# A minibinder for a DUF1553 domain-containing protein

The target is a DUF1553 domain-containing protein from Planctomycetota.

Target sequence: MLLPGLSPNSSRVIQLPRPTGEPITLTMQPLSLGFHRRLRSRGFVAPQAPRKVARDSAGKPLRDESGLAIMTSDLGDTDYLNEVDLYHQRVAVFAIVESLQSDPHIRFTTSAPCTKELSAWIRYADALFDEMEAAGLTAGDLALLSNWTCRLSNLIESDLQKATTNFSSVAPAAPT

Starting binder: SLSEEEVEELLEELEEEIEELFQIRLKRKKEAGEDSEDGIRLLKVRFQFHYFFKLLDFIEYVNQ

Co-folded model of the target and the binder:
């Protein structure tokens, strides 16, 4: 593919502020088109919420036209929310590590597994997070790095609220 | 194969679920006192990734 202005190495120099020293300078690149596919092939997918019976305010099951209980997602389930937290943390770690591949000075000691086993990739992601923490990266640093990764990758939407509104700025042709 | 109407309904359900999950997480951060400006930005970025990846999976699903 040849497109004027398009470069395979669209990296940017960014700075991490330090309260007691000079900023840390990093070179970041956009995520590749294959990033999501690679995560999915490793089995990294968003957790599924558990199902529960939908109930009215009196606690009675809601039923469909056939008399069967209506099922809904239990988004408040504590185990589910913990899995979502871990999924988000691991995805961010993978995204940051990939976006830092063009930096000539950053070295991660944690090695990627040679297998497709999800458990091996989970341990790898968690070990990378521990390495980042031990090196002194803060939650604010991860927020800044994650934000730059999204900006460089053209993944920034204004927010998740009304994603259809932001995503589809043109009025829908038909509501059906 | 799914009709256009069925695809639109499923997409709307997906987006509503992700929005509801975001609001639950935001509320819990506020209750825990973890609602710093950086903490909220990090949460928003995490949900941007979550939405895009679910959307990509959905597109693949409906094209089967």
């Amino acid at each position: 593919m040849l497109l004027p202005g398009l470069s395979p190495n669209s990296s940017r120099v960014i700075q991490l502020p330090r309260p007691t020293g000079e900023p840390i300078t990093l070179t970041m690149q956009p995520l590749s088109l294959g990033f999501h596919r690679r995560l999915r092939s490793r089995g990294f997918v968003a957790p599924q919420a558990p199902r529960k019976v939908a109930r009215d305010s009196a606690g009675k099951p809601l039923r469909d036209e056939s008399g069967l209980a209506i099922m809904t997602s239990d988004l408040g389930d504590t185990d589910y929310l913990n899995e979502v937290d871990l999924y988000h943390q691991r995805v961010a770690v993978f995204a940051i590590v990939e976006s830092l591949q063009s930096d000539p000075h950053i070295r991660f000691t944690t090695s990627a597994p040679c297998t497709k086993e999800l458990s091996a990739w989970i341990r790898y992601a968690d070990a990378l997070f521990d390495e980042m923490e031990a090196a002194g990266l803060t939650a604010g640093d991860l927020a800044l790095l994650s934000n730059w990764t999204c900006r460089l990758s053209n993944l920034i939407e204004s927010d998740l609220q009304k994603a259809t509104t932001n995503f589809s700025s043109v009025a829908p042709a038909a509501p059906t | 194969s799914l009709s256009e109407e069925e695809v639109e309904e499923l997409l709307e359900e997906l987006e509503e679920e992700i929005e509801e999950l975001f609001q639950i997480r935001l509320k819990r951060k506020k209750e825990a006192g973890e609602d710093s400006e950086d903490g909220i930005r990090l949460l928003k970025v995490r949900f941007q990734f979550h939405y895009f990846f679910k959307l990509l999976d959905f597109i693949e699903y409906v094209n089967q």

All structures and binding effects described here are computed by a prediction model, not measured at the bench.

## The contact faces of the two binder helices

The replacement L55->I, in binder helix 2, is predicted to leave the stability of the complex essentially unchanged. Leucine rests against target F167, while isoleucine finds no lasting partner, so that contact seems to contribute little. The starting design remains the current lead.

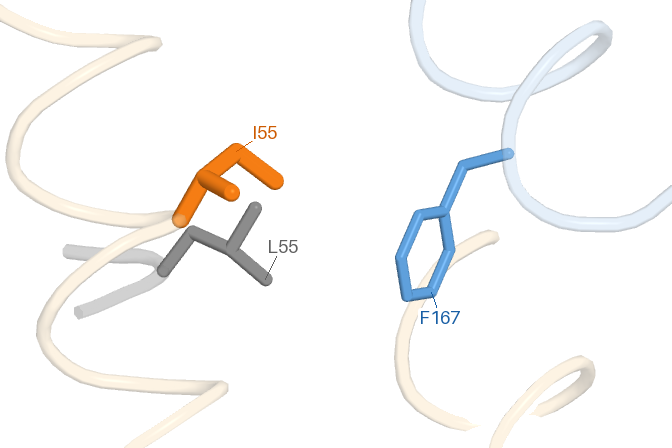
L55->I near target F167, with the old side chain gray, the new one orange and target residues blue. Only one of the repeated predictions is pictured each time, with dashes for its possible hydrogen bonds; the discussion ignores those that don't recur across predictions.

In helix 1, L21->I is predicted to destabilize the complex and is dropped. Leucine lies against target Y80 and V84, whereas isoleucine meets L75 instead. Both are hydrophobic, so shape probably matters: a side chain that branches close to the backbone may not reach the same patch.

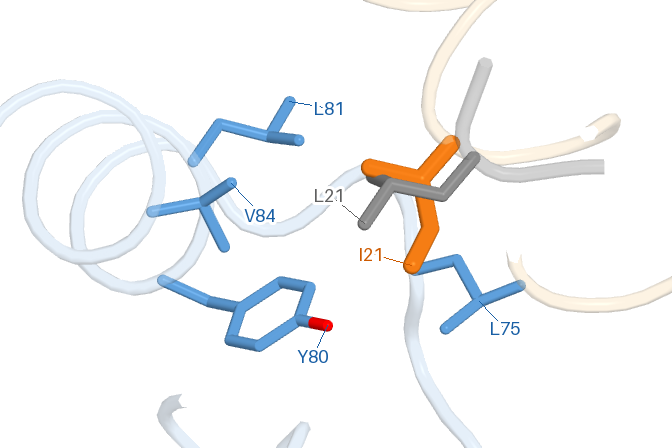
L21->I with target L75, Y80, L81 and V84.

F47->W, in helix 2, is predicted to destabilize the complex greatly, and the lead stands. Phenylalanine contacts target H88, but tryptophan touches A163. The binder settles differently, and its L21 leaves target Y80 and V84. The larger ring may not fit the original arrangement.

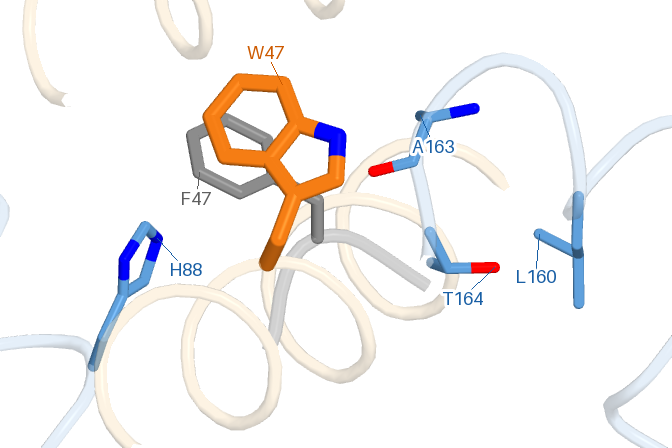
F47->W with target H88, L160, A163 and T164.

For H50->L, the prediction is strong destabilization, and the mutant is discarded. Histidine touches target A46 and H88 and hydrogen-bonds to the latter. Leucine sits against Y87 and H88 but cannot form that bond, which suggests that this site needs a polar partner.

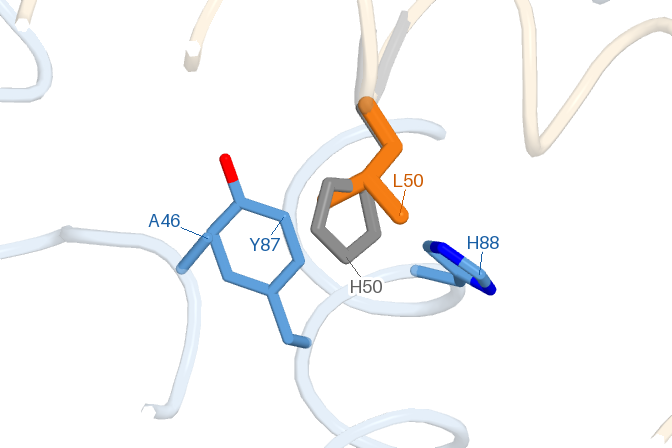
H50->L with target A46, Y87 and H88.

L55->M is predicted to neither stabilize nor destabilize the complex appreciably, so the lead is retained. Like isoleucine, methionine gives up target F167, and other contacts are traded around the interface. This again implies that little depends on F167.

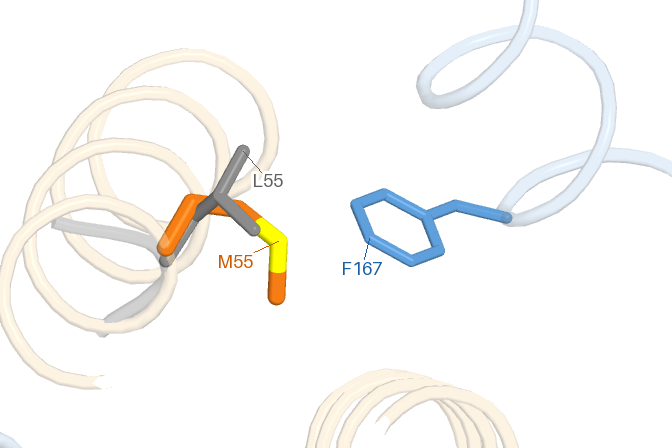
L55->M beside target F167.

The L21->P mutant is predicted to destabilize the complex severely and is not kept. Where leucine lay against target Y80 and V84, no contacts can be assigned, because the model cannot place the binder reliably. Proline lacks the backbone NH needed within a helix and probably distorts helix 1.

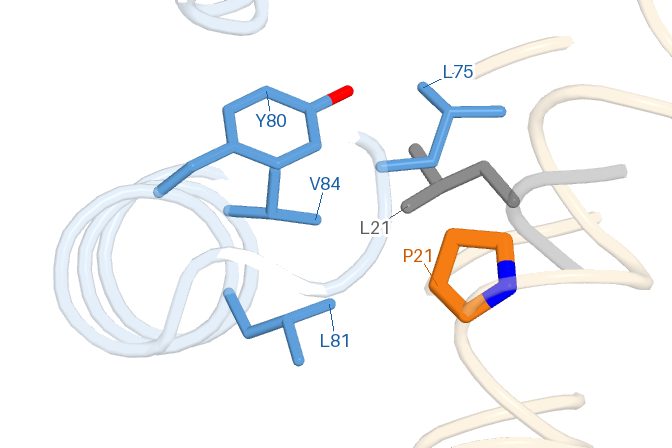
L21->P with target L75, Y80, L81 and V84.

F52->A, in helix 2, is predicted to stabilize the complex and becomes the current lead. Phenylalanine presses against target L155, which alanine only grazes. Elsewhere, binder R25 gains target L81, while binder F49 and F53 lose L31 and L39, respectively. These contacts do not explain the gain, though removing a bulky ring might relieve crowding.

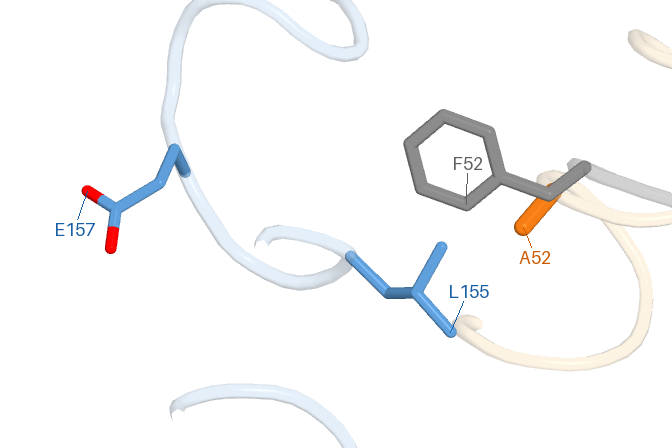
F52->A with target L155 and E157.

## Charged positions on the binder

With R41->L, in helix 2, predicted stability stays about level, and the lead is unchanged. Arginine only brushes target A143. Leucine makes fuller contact, but covering this small side chain apparently adds little.

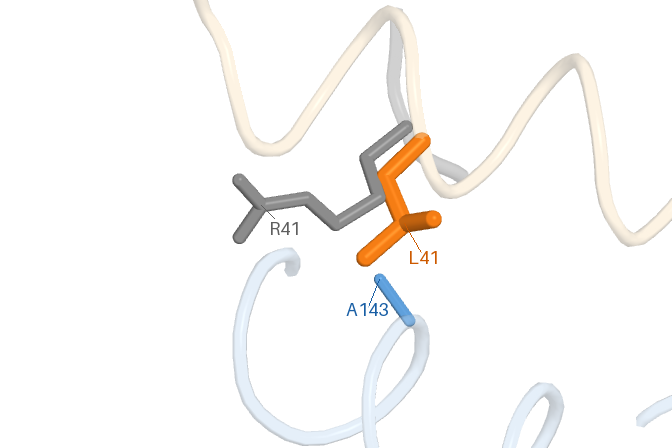
R41->L beside target A143.

E20->D, in helix 1, is predicted to have little effect on stability and is not carried forward. Glutamate leans on target L75, which the shorter aspartate scarcely reaches. Binder E17 and I24 also contact L75, perhaps making this contact dispensable.

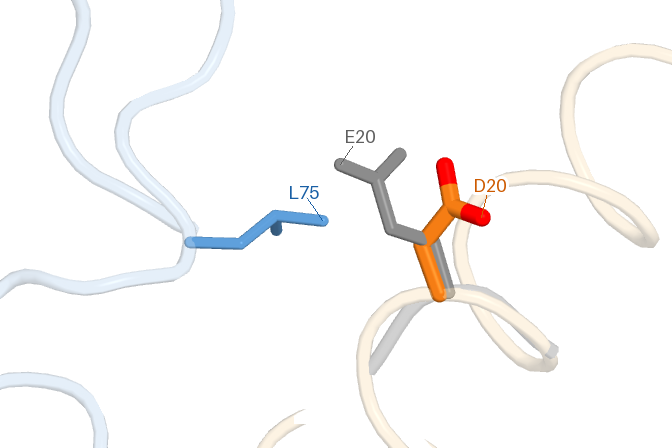
E20->D beside target L75.

Further along helix 1, R25->L is predicted to leave the complex about as stable as before, so it is set aside. Leucine keeps arginine's contact with target L81 but loses the salt bridge to D85. Binder R28 now pairs with D85 and hydrogen-bonds to target N82, plausibly compensating.

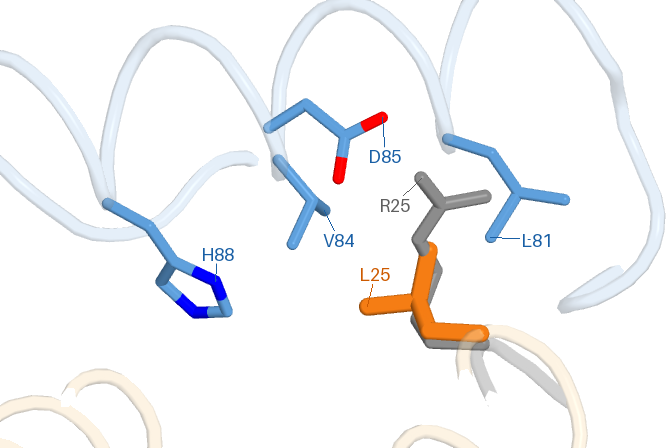
R25->L with target L81, V84, D85 and H88.

At the same position, R25->Q is predicted to stabilize the complex, and this mutant takes over as the current lead. Glutamine keeps the contact with target L81, hydrogen-bonds to its backbone, and exchanges the D85 salt bridge for a hydrogen bond. Binder R28 again engages N82 and D85, and binder K29 also pairs with D85. Since the leucine mutant recruits R28 without a gain, glutamine's own hydrogen bonds are a likely source of the advantage.

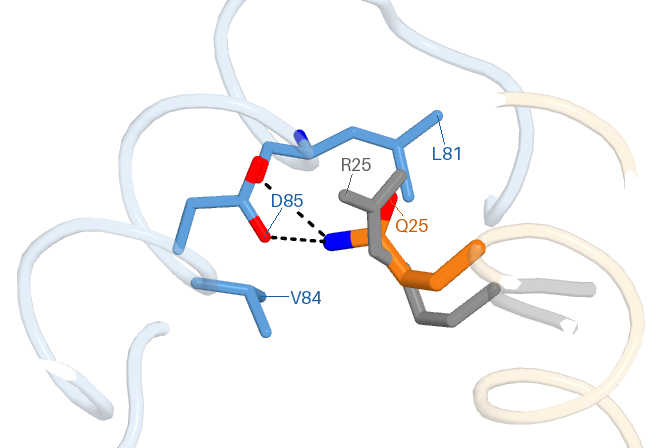
R25->Q with target L81, V84 and D85.

## Along binder helix 2

Q48->I is predicted to be neutral for stability and is not adopted. Glutamine skims target N147, C150, L155 and I156, whereas isoleucine rests on L160. Binder L55 loses its own contact with L160, so the replacement may simply swap one hydrophobic partner for another.

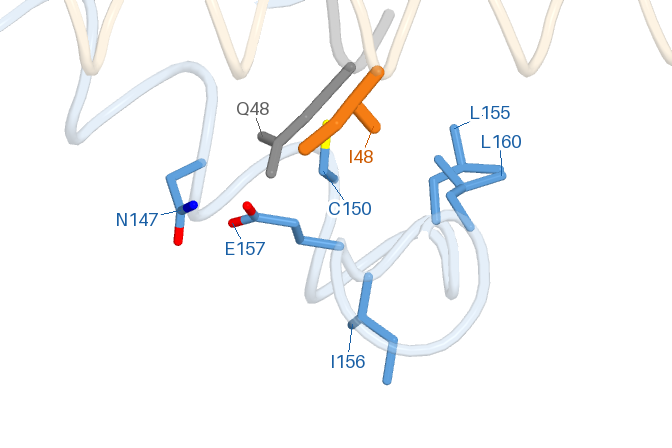
Q48->I with target N147, C150, L155, I156, E157 and L160.

F49->S is predicted to destabilize the complex sharply, leaving the lead in place. The ring nestles among target A95, S146, T149 and C150, while serine offers only a hydrogen bond to the N147 backbone. The binder moves, and in helix 1, L21 loses target Y80 and V84 and Q25 loses its bond to the L81 backbone. F49 therefore appears to anchor the whole arrangement.

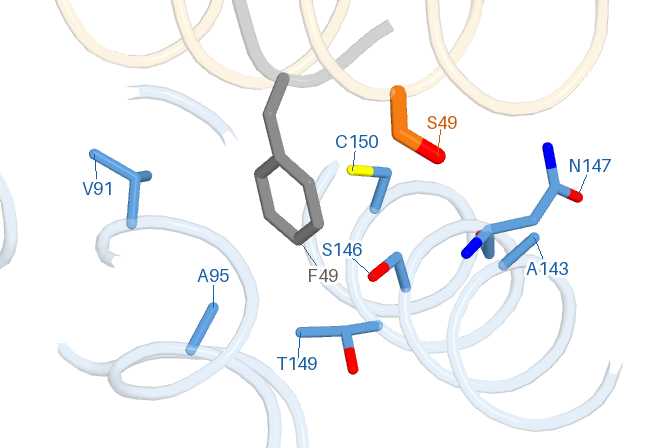
F49->S with target V91, A95, A143, S146, N147, T149 and C150.

Predicted stability hardly moves with I40->V, and the lead stays. Neither side chain makes persistent contact with the target. The salt bridge from binder K29 to target D85 disappears, suggesting that it is not essential.

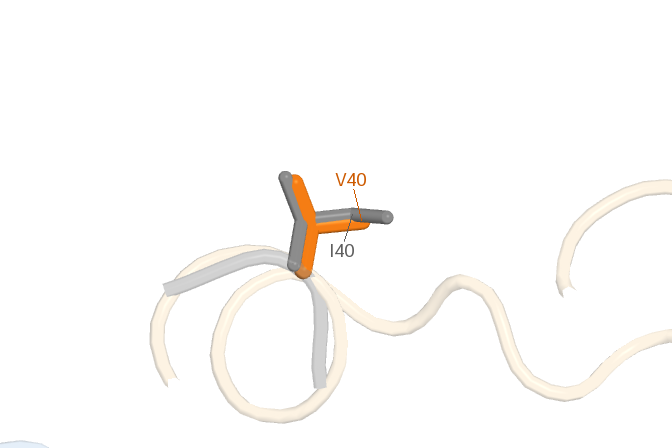
I40->V, with no target residue near enough to be drawn.

The replacement K54->E is predicted to stabilize the complex and gives the new current lead. Lysine makes only glancing contact with target A46, whereas glutamate forms a salt bridge with target R40. Next door, binder F53 regains contact with target L39 and a backbone hydrogen bond to H36. Offering R40 an opposite charge probably helps seat this end of the helix.

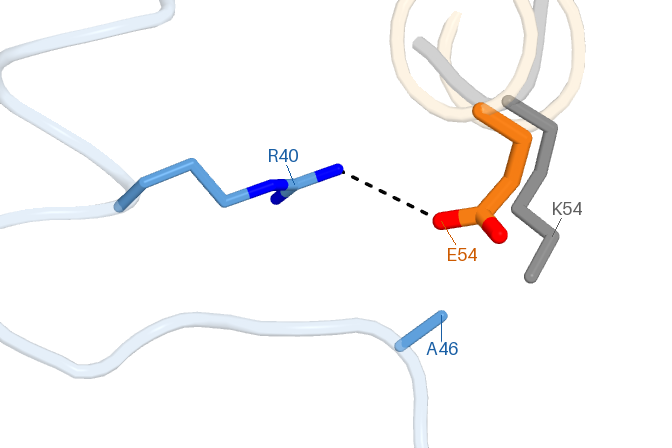
K54->E with target R40 and A46.

R41->K makes no clear difference to predicted stability and is not retained. Lysine keeps the positive charge and, like arginine, only grazes target A143. Together with the leucine mutant, this points to a tolerant position.

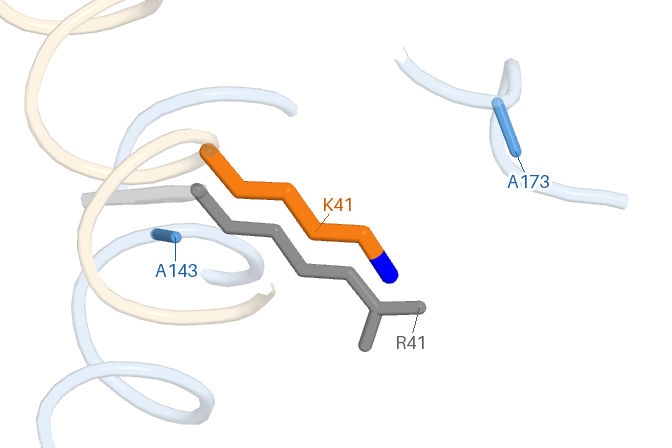
R41->K with target A143 and A173.

D57->Y is predicted to destabilize the complex, so the lead keeps its aspartate. Aspartate hydrogen-bonds to target H36 and forms a salt bridge with R40, while tyrosine merely lies against R40. Binder F53 also loses target L39. An uncharged ring seems a poor substitute for these polar interactions.

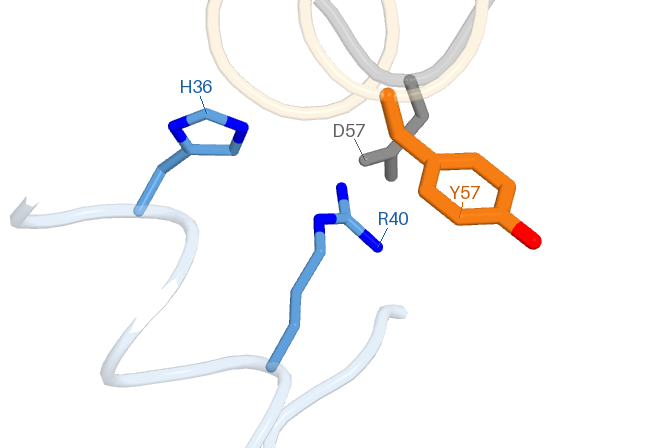
D57->Y with target H36 and R40.

## What the target wants from a binder

The best design overall carries F52->A, R25->Q and K54->E. Its interface is modelled with confidence, and together the replacements are predicted to stabilize the complex greatly relative to the start.

Final binder: SLSEEEVEELLEELEEEIEELFQIQLKRKKEAGEDSEDGIRLLKVRFQFHYAFELLDFIEYVNQ

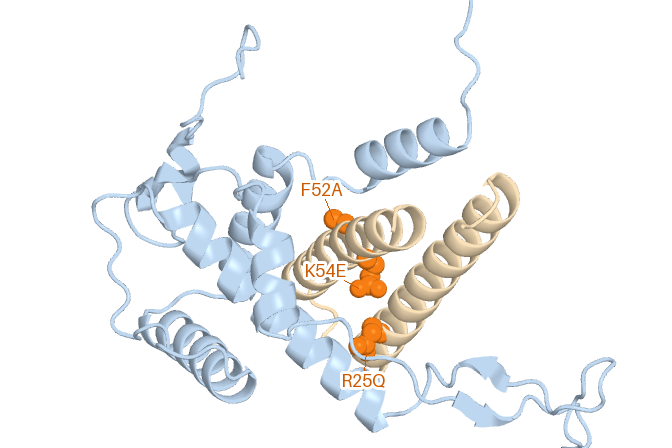
The final complex, with the target pale blue, the binder pale orange and side chains that differ from the start as orange spheres.

On binder helix 1, the predictions favor leucine at 21 against target Y80 and V84, and glutamine at 25 to hydrogen-bond with target L81 and D85, supported by binder R28.

On helix 2, they favor phenylalanine at 49 to fill the site around target A95 and C150. Phenylalanine at 47 and a hydrogen-bonding histidine at 50 suit target H88, and a small residue at 52 suits the space by target L155. Acidic side chains at 54 and 57 complement target R40. Binder F53 contacts target F35, H36, L39, V91 and L155, although its importance is untested.

Binder positions 20, 40, 41, 48 and 55 tolerate the replacements tried, with no predicted gain. The predictions argue against isoleucine or proline at 21, a larger ring at 47, a small polar residue at 49, and hydrophobic replacements that remove the polar bonds at 50 or 57.